The starting design was a 90-residue minibinder that lay with two helices against an ArsR/SmtB family metalloregulator, a transcription factor from Chloroflexota.

Target sequence: MNPVQLDADRLAAMLRALSNPVRLEIIRTLAHVGEQQCIDLTRETDLAQSTVSEHLRVLKDAGLIQPCGPGPRSGYCIRADALLWLKQALIAL

Starting design: GRRRRRRRRRRRRRRRDLEEDIELLLDLIEAAIEFYRFIQRIRRKLRRALRRNGGGRGPDVKEVRKYEKELARERKIFKKRLKKLLKKSE

Here is the predicted structure of the unmutated complex.
Amino acid sequence: MNPVQLDADRLAAMLRALSNPVRLEIIRTLAHVGEQQCIDLTRETDLAQSTVSEHLRVLKDAGLIQPCGPGPRSGYCIRADALLWLKQALIAL
Amino acid sequence: GRRRRRRRRRRRRRRRDLEEDIELLLDLIEAAIEFYRFIQRIRRKLRRALRRNGGGRGPDVKEVRKYEKELARERKIFKKRLKKLLKKSE
Repeated sequence: MNPVQLDADRLAAMLRALSNPVRLEIIRTLAHVGEQQCIDLTRETDLAQSTVSEHLRVLKDAGLIQPCGPGPRSGYCIRADALLWLKQALIAL
Repeated sequence: GRRRRRRRRRRRRRRRDLEEDIELLLDLIEAAIEFYRFIQRIRRKLRRALRRNGGGRGPDVKEVRKYEKELARERKIFKKRLKKLLKKSE
């Protein structure tokens, strides 16, 4: 598999993960507070915890966010490097 | 300390720049999602047509040319939309 094809697969996976208005809003929220801020989104929304957790899992698996702080429920923060990569990939199309 | 003050100032500038970039990025993402969905729809149509022909090499040449024209047209529209969005952010 060549590097161009790997980049295309990564781009597609990210776009699939962002193809949901709730997940886009999660990304907007995390980007707004900055790359080093750890946010517990299960307490920051009106959505059920199981619904929020599934959205977070999808975003994490796509490499857009990362867990932060101690333990599995400490919160999430934006991966600024991933957003920059995505912006450059979209510009290069 | 003095080192910590400089780091706080850089964080504040970086946060503001990222916030402006994220709104542009979200607009680019929405355009890309629409384009990607269209591309996947066309690919499904092509794969379906290939299955009807018993998996041979040859969908109808007219049908292939039709889909290629649709892809080229949509890529052009998508690129115009991206350029427009990037100009607005200047």

Along the binder's first helix, Ile22, Leu25, Leu26, Ile29, Ala32, Ile33 and Tyr36 lined a largely hydrophobic target surface that included Leu15, Leu18, Ala31, Leu83 and Leu86. Binder Asp21 and Glu23 formed salt bridges with target Lys87 and Arg28, while the second helix covered target Ile91 and Leu93. All structures and binding outcomes here came from computation, and none was measured.

The first candidate combined Arg15Gln and Leu28Met in the first helix, and the predicted effect was positive. Leu28 had only grazed target Leu90, whereas the longer, flexible methionine rested against both Leu90 and Lys87. Position 15 stayed peripheral, brushing target His32, Val33 and Gly34. The added packing was a plausible cause, though neither change was tested alone. This became the working design.

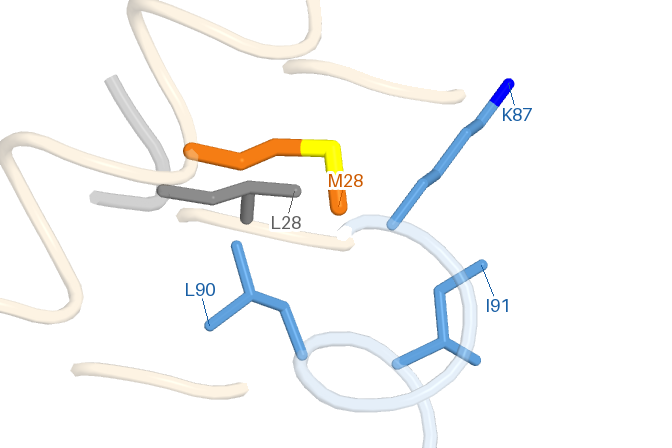
Leu28Met beside target Lys87, Leu90 and Ile91, with the old side chain gray, the new one orange and target residues blue. Dashes in these pictures mark polar contacts in a single prediction; the description keeps to bonds found in a majority of the models.

Arg37Tyr, farther along that helix, had a negative predicted effect. In the working design, the arginine made only faint contact with target Ser19, while tyrosine lay against that residue and hydrogen-bonded to its backbone. These closer contacts did not explain the decline, and Arg37 stayed.

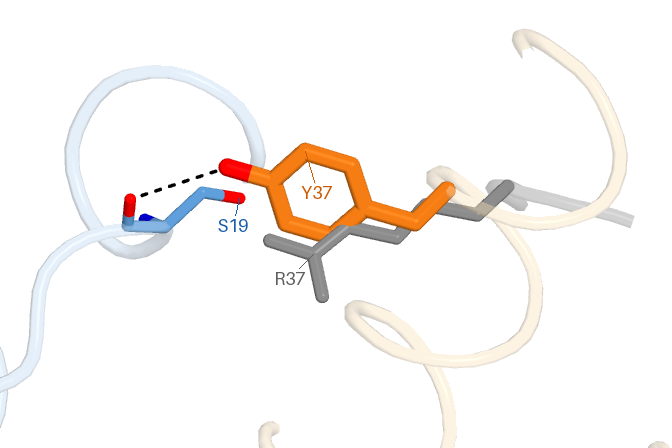
Arg37Tyr next to target Ser19.

For Phe78Tyr, in the second helix, the predicted effect was positive. The ring kept its contact with target Leu93 and gained a hydrogen bond to the backbone of target Leu90. Tyrosine differs from phenylalanine only by a hydroxyl, so that bond was the likely benefit. Tyr78 joined the working design.

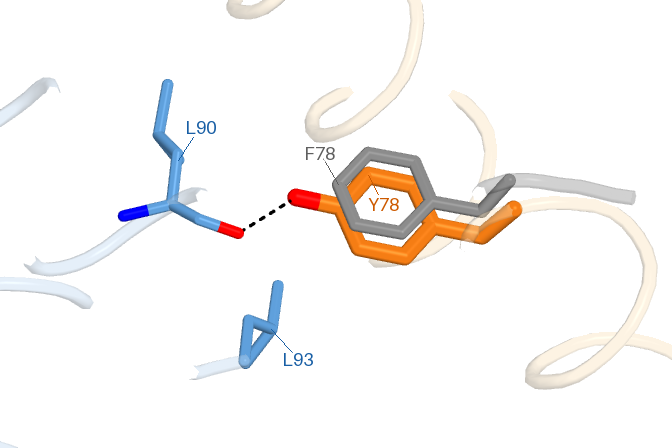
Phe78Tyr with target Leu90 and Leu93.

Met28Leu together with Ile29Ala gave a strongly negative prediction. Leucine held target Leu90 but gave up methionine's contacts with Lys87 and Ile91. Alanine was too short to reproduce isoleucine's packing on target Leu18 and Leu86. Although binder Leu25 and Ile33 picked up contacts, thinning two neighboring hydrophobic positions at once probably cost more. The pair was dropped.

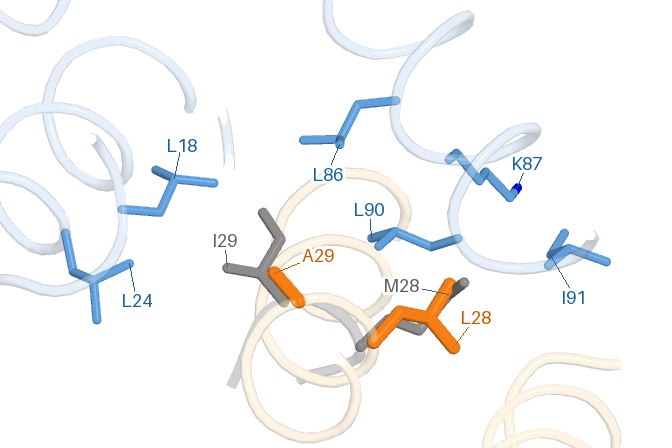
Met28Leu and Ile29Ala among target Leu18, Leu24, Leu86, Lys87, Leu90 and Ile91.

The predicted effect of Ala32Gln with Lys79Arg was also strongly negative, and the candidate could not be placed reliably on the target. Ala32 had sat against target Leu15, while Lys79 had just skimmed target Leu93. A larger polar side chain may not have fitted at position 32, but with two changes and no trustworthy structure this remained a guess. Neither was kept.

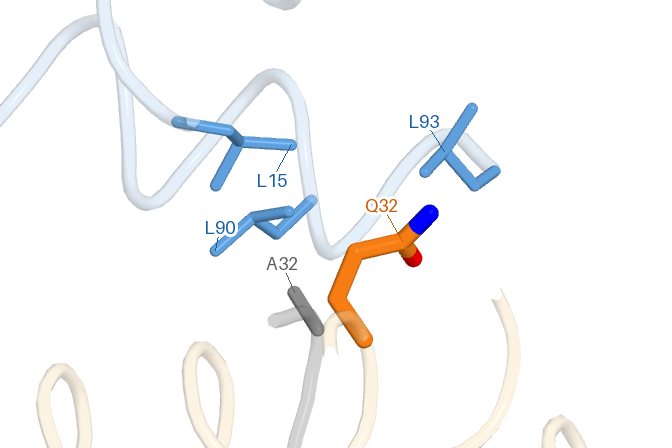
Ala32Gln with target Leu15, Leu90 and Leu93.

Tyr78His came out negative in the prediction. The smaller, more polar ring lost the hydrogen bond to target Leu90 and hardly reached Leu93. Binder Met28 also slipped off target Lys87, though a salt bridge appeared between binder Arg14 and target Glu35. Tyrosine's reach and ring surface both seemed useful, and it was retained.

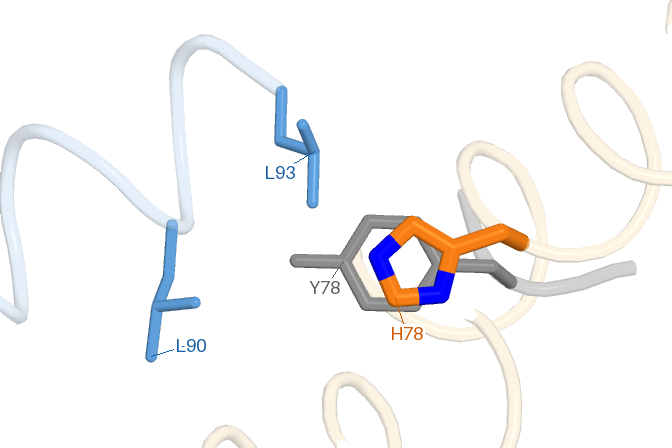
Tyr78His near target Leu90 and Leu93.

The next candidate carried Leu24Glu and Phe35Glu, with a large negative predicted effect. Glu24 turned a marginal contact with target Lys87 into a salt bridge, but the glutamate at 35 made no lasting contact where phenylalanine had covered target Leu93. Losing that nonpolar cover may have outweighed an exposed ion pair, which must compete with water. Both changes were discarded.

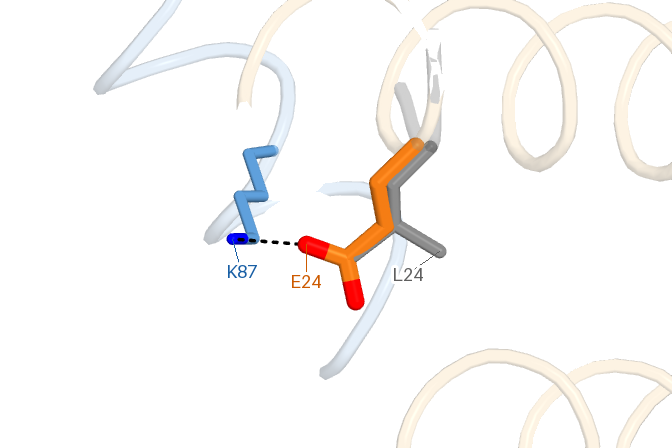
Leu24Glu beside target Lys87.

Pairing Glu19Gln with Met28Gln was negative for predicted binding. Gln19 moved into closer contact with target His32 and hydrogen-bonded to its backbone. Gln28, however, only brushed target Lys87, Leu90 and Ile91, all of which methionine had packed against, and binder Leu86 lost Ile91 too. A polar amide probably suited this greasy patch poorly, despite gains elsewhere. The working design stood.

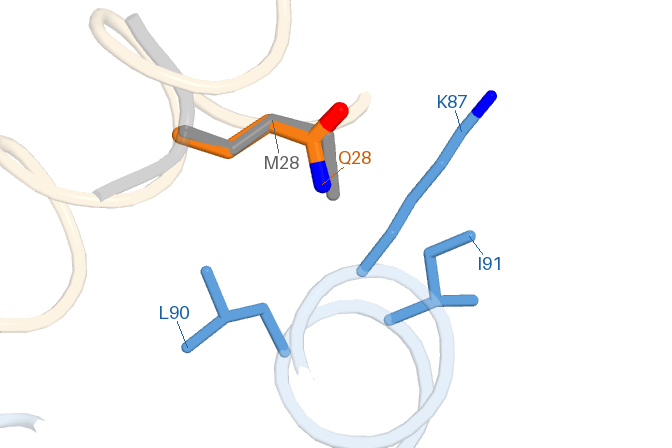
Met28Gln with target Lys87, Leu90 and Ile91.

On its own, Ile29Gln produced a strongly negative predicted effect. Glutamine still met target Leu18 but no longer Leu86, which binder Leu25 contacted instead. The likely penalty was burying an amide among leucines without a hydrogen-bond partner. Ile29 was kept.

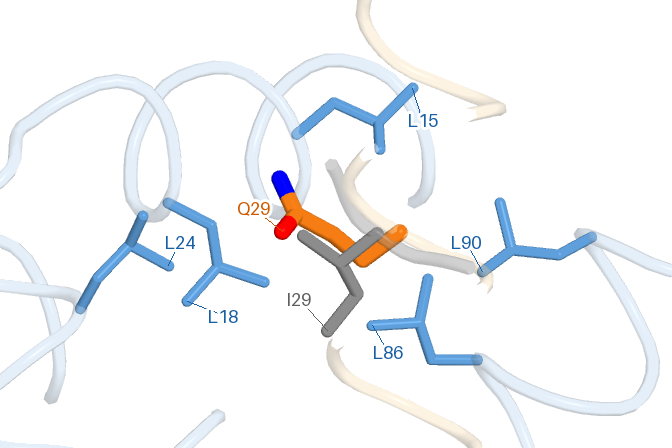
Ile29Gln among target Leu15, Leu18, Leu24, Leu86 and Leu90.

Asp21Asn plus Ile33Arg was essentially neutral in the prediction. Asp21 had no persistent contact in the working design, and asparagine merely grazed target Lys87. Arg33 kept isoleucine's contact with target Ser19 but lost Leu18, while binder Leu25 gained target Leu86. Arginine's long aliphatic stem may have partly stood in for isoleucine. The pair was not adopted.

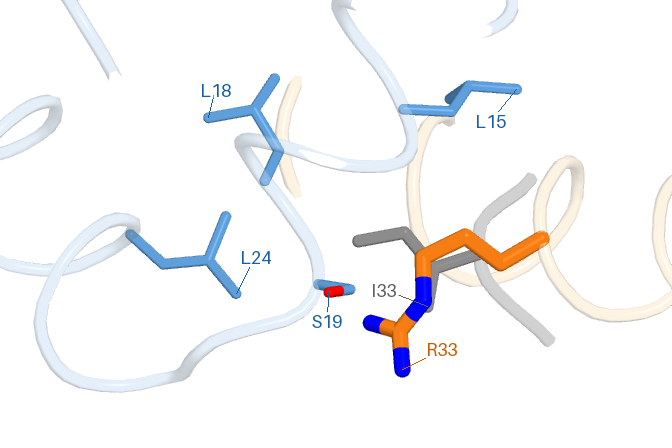
Ile33Arg with target Leu15, Leu18, Ser19 and Leu24.

Glu23Ala with Leu82Ile likewise had a neutral predicted effect. Alanine gave up a salt bridge to target Arg28 and a hydrogen bond to His32, while in the second helix isoleucine rested on target Ile91 just as leucine had. Glu23's polar contacts apparently added little, unless the other change masked their loss. Nothing was carried forward.

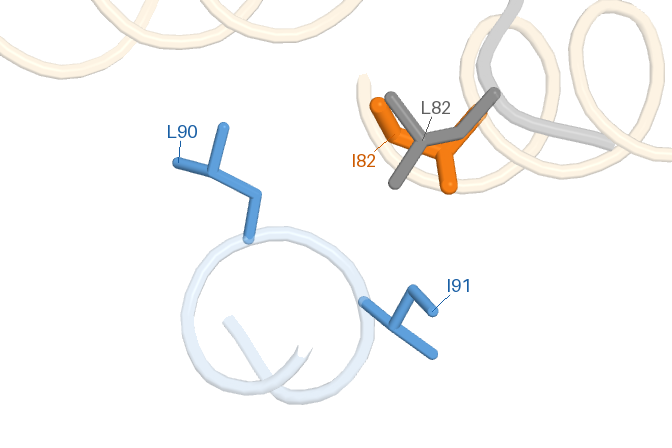
Leu82Ile beside target Leu90 and Ile91.

Combining Ile29Leu and Lys79Glu had a strongly negative predicted effect. Leucine preserved the contacts with target Leu18 and Leu86 and added Leu90, while Glu79 lost lysine's slight touch on target Leu93. The contacts offered little explanation. The altered branching may have fitted poorly, or the new acid may have been repelled by the target's C-terminal carboxylate at Leu93. Both were set aside.

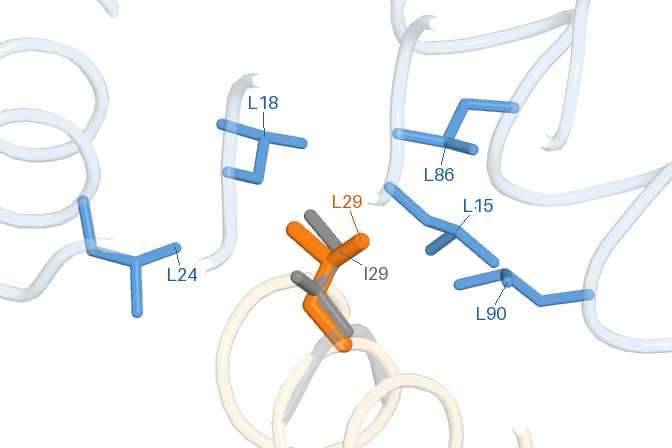
Ile29Leu among target Leu15, Leu18, Leu24, Leu86 and Leu90.

When Leu18Phe was paired with Ile29Ala, the predicted effect was positive. Binder Leu18 had made no stable contact, but the larger ring reached target Ala31, Glu35 and Ile78. Nearby, binder Gln15 gained hydrogen bonds to the backbone of target Ala31 and His32, and Glu19 gained one to His32. Ala29 again made only light contacts, and Met28 lost target Ile91. The new contacts around Phe18 probably outweighed those losses, although neither change was isolated. Both entered the working design.

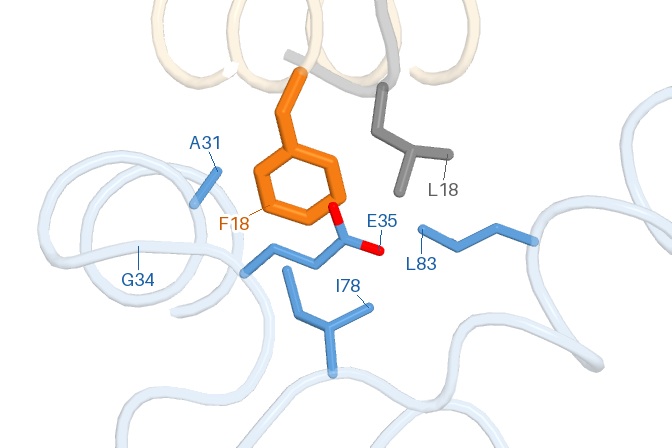
Leu18Phe with target Ala31, Gly34, Glu35, Ile78 and Leu83.

A negative predicted effect followed from Glu19Pro and Ala29Gln. Proline lost the packing and hydrogen bond to target His32, and binder Gln15 lost its bond to target Ala31. Lacking a backbone NH, proline may also have distorted the helix. Gln29 reached target Leu18 and Met28 regained target Ile91, but an amide again sat among leucines. Either change could have hurt, and neither was kept.

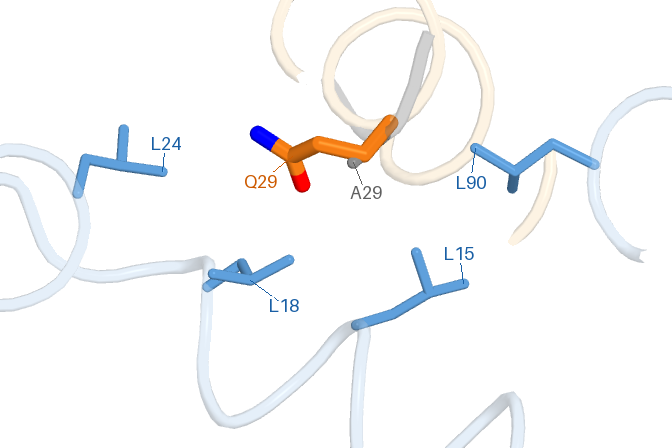
Ala29Gln near target Leu15, Leu18, Leu24 and Leu90.

For Leu25Phe with Arg75Tyr, the prediction was negative. Phe25 kept target Leu83 and Leu86 but traded Lys87 for Leu18. In the second helix, Tyr75 preserved arginine's hydrogen bond to the backbone of target Leu93 and added packing there. Binder Met28 regained target Ile91, yet Phe35 came off target Leu93 and Glu23 packed less on target Arg28. The rings may have displaced existing contacts, and the working design stayed as it was.

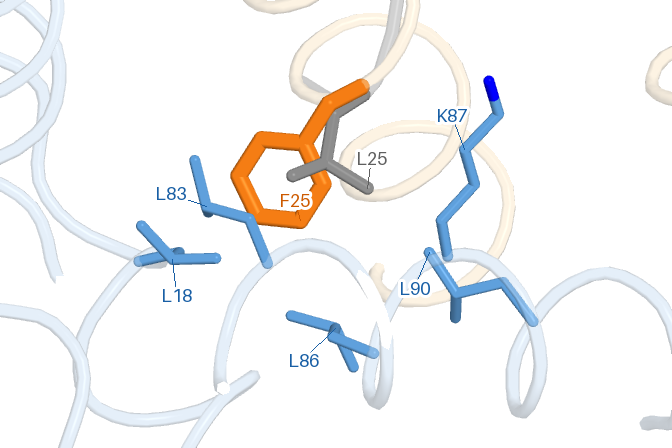
Leu25Phe with target Leu18, Leu83, Leu86, Lys87 and Leu90.

Arg13Ala and Gln15Arg together were about neutral for predicted binding. Position 13 did not engage the target in either form. Arg15 lost glutamine's backbone hydrogen bonds to target Ala31 and His32, while binder Phe18 and Glu19 gained packing on target Gly34 and Ala31, respectively, perhaps in compensation. The changes were not taken up.

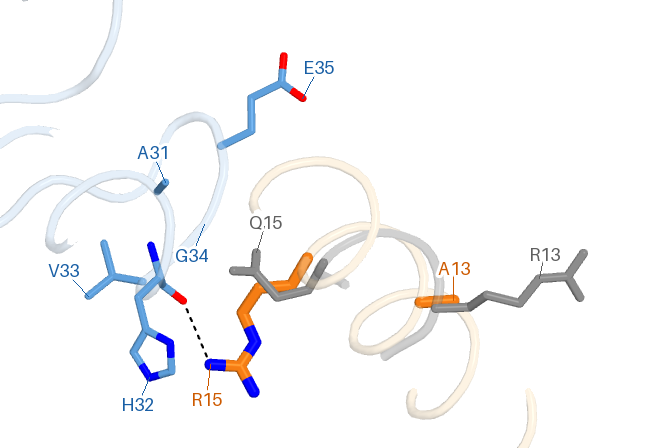
Gln15Arg and Arg13Ala with target Ala31, His32, Val33, Gly34 and Glu35.

The best design overall carried Arg15Gln, Leu18Phe, Leu28Met, Ile29Ala and Phe78Tyr. Its predicted binding was far better than that of the start, and its interface was modelled with confidence.

Final design: GRRRRRRRRRRRRRQRDFEEDIELLLDMAEAAIEFYRFIQRIRRKLRRALRRNGGGRGPDVKEVRKYEKELARERKIYKKRLKKLLKKSE

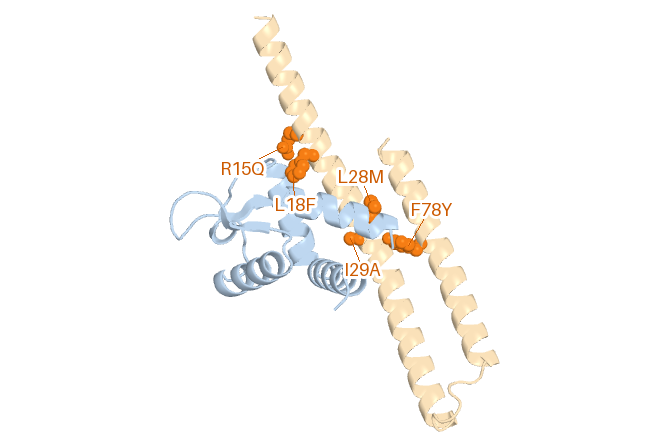
The final complex, with the target pale blue, the binder pale orange and side chains that differ from the start as orange spheres.

Against this target, the predictions favored a mostly hydrophobic face on the binder's first helix. That meant phenylalanine at 18 reaching target Ala31 and Ile78, leucine at 25 on Leu83 and Leu86, and methionine at 28 across Lys87 and Leu90. Ile22, Leu26 and Tyr36 completed the face but were never varied. Position 29 suited isoleucine, or alanine when accompanied by Phe18, and the better designs kept a small Ala32 against target Leu15. At the target's C-terminal end, the predictions favored tyrosine at binder position 78, which combined ring packing with a backbone hydrogen bond, with Phe35, Arg75 and Lys79 left in place. Positions 13, 15, 21, 23, 33 and 82 appeared more tolerant.

The clearest changes to avoid were glutamine at 29, histidine at 78 and tyrosine at 37. Paired changes also argued, less directly, against polar residues at 28, 32 and 35, proline at 19, aromatic rings at 25 and 75, and leucine at 29 with an acid at 79. An extra hydrogen bond or salt bridge did not rescue predicted binding when it came at the expense of hydrophobic packing.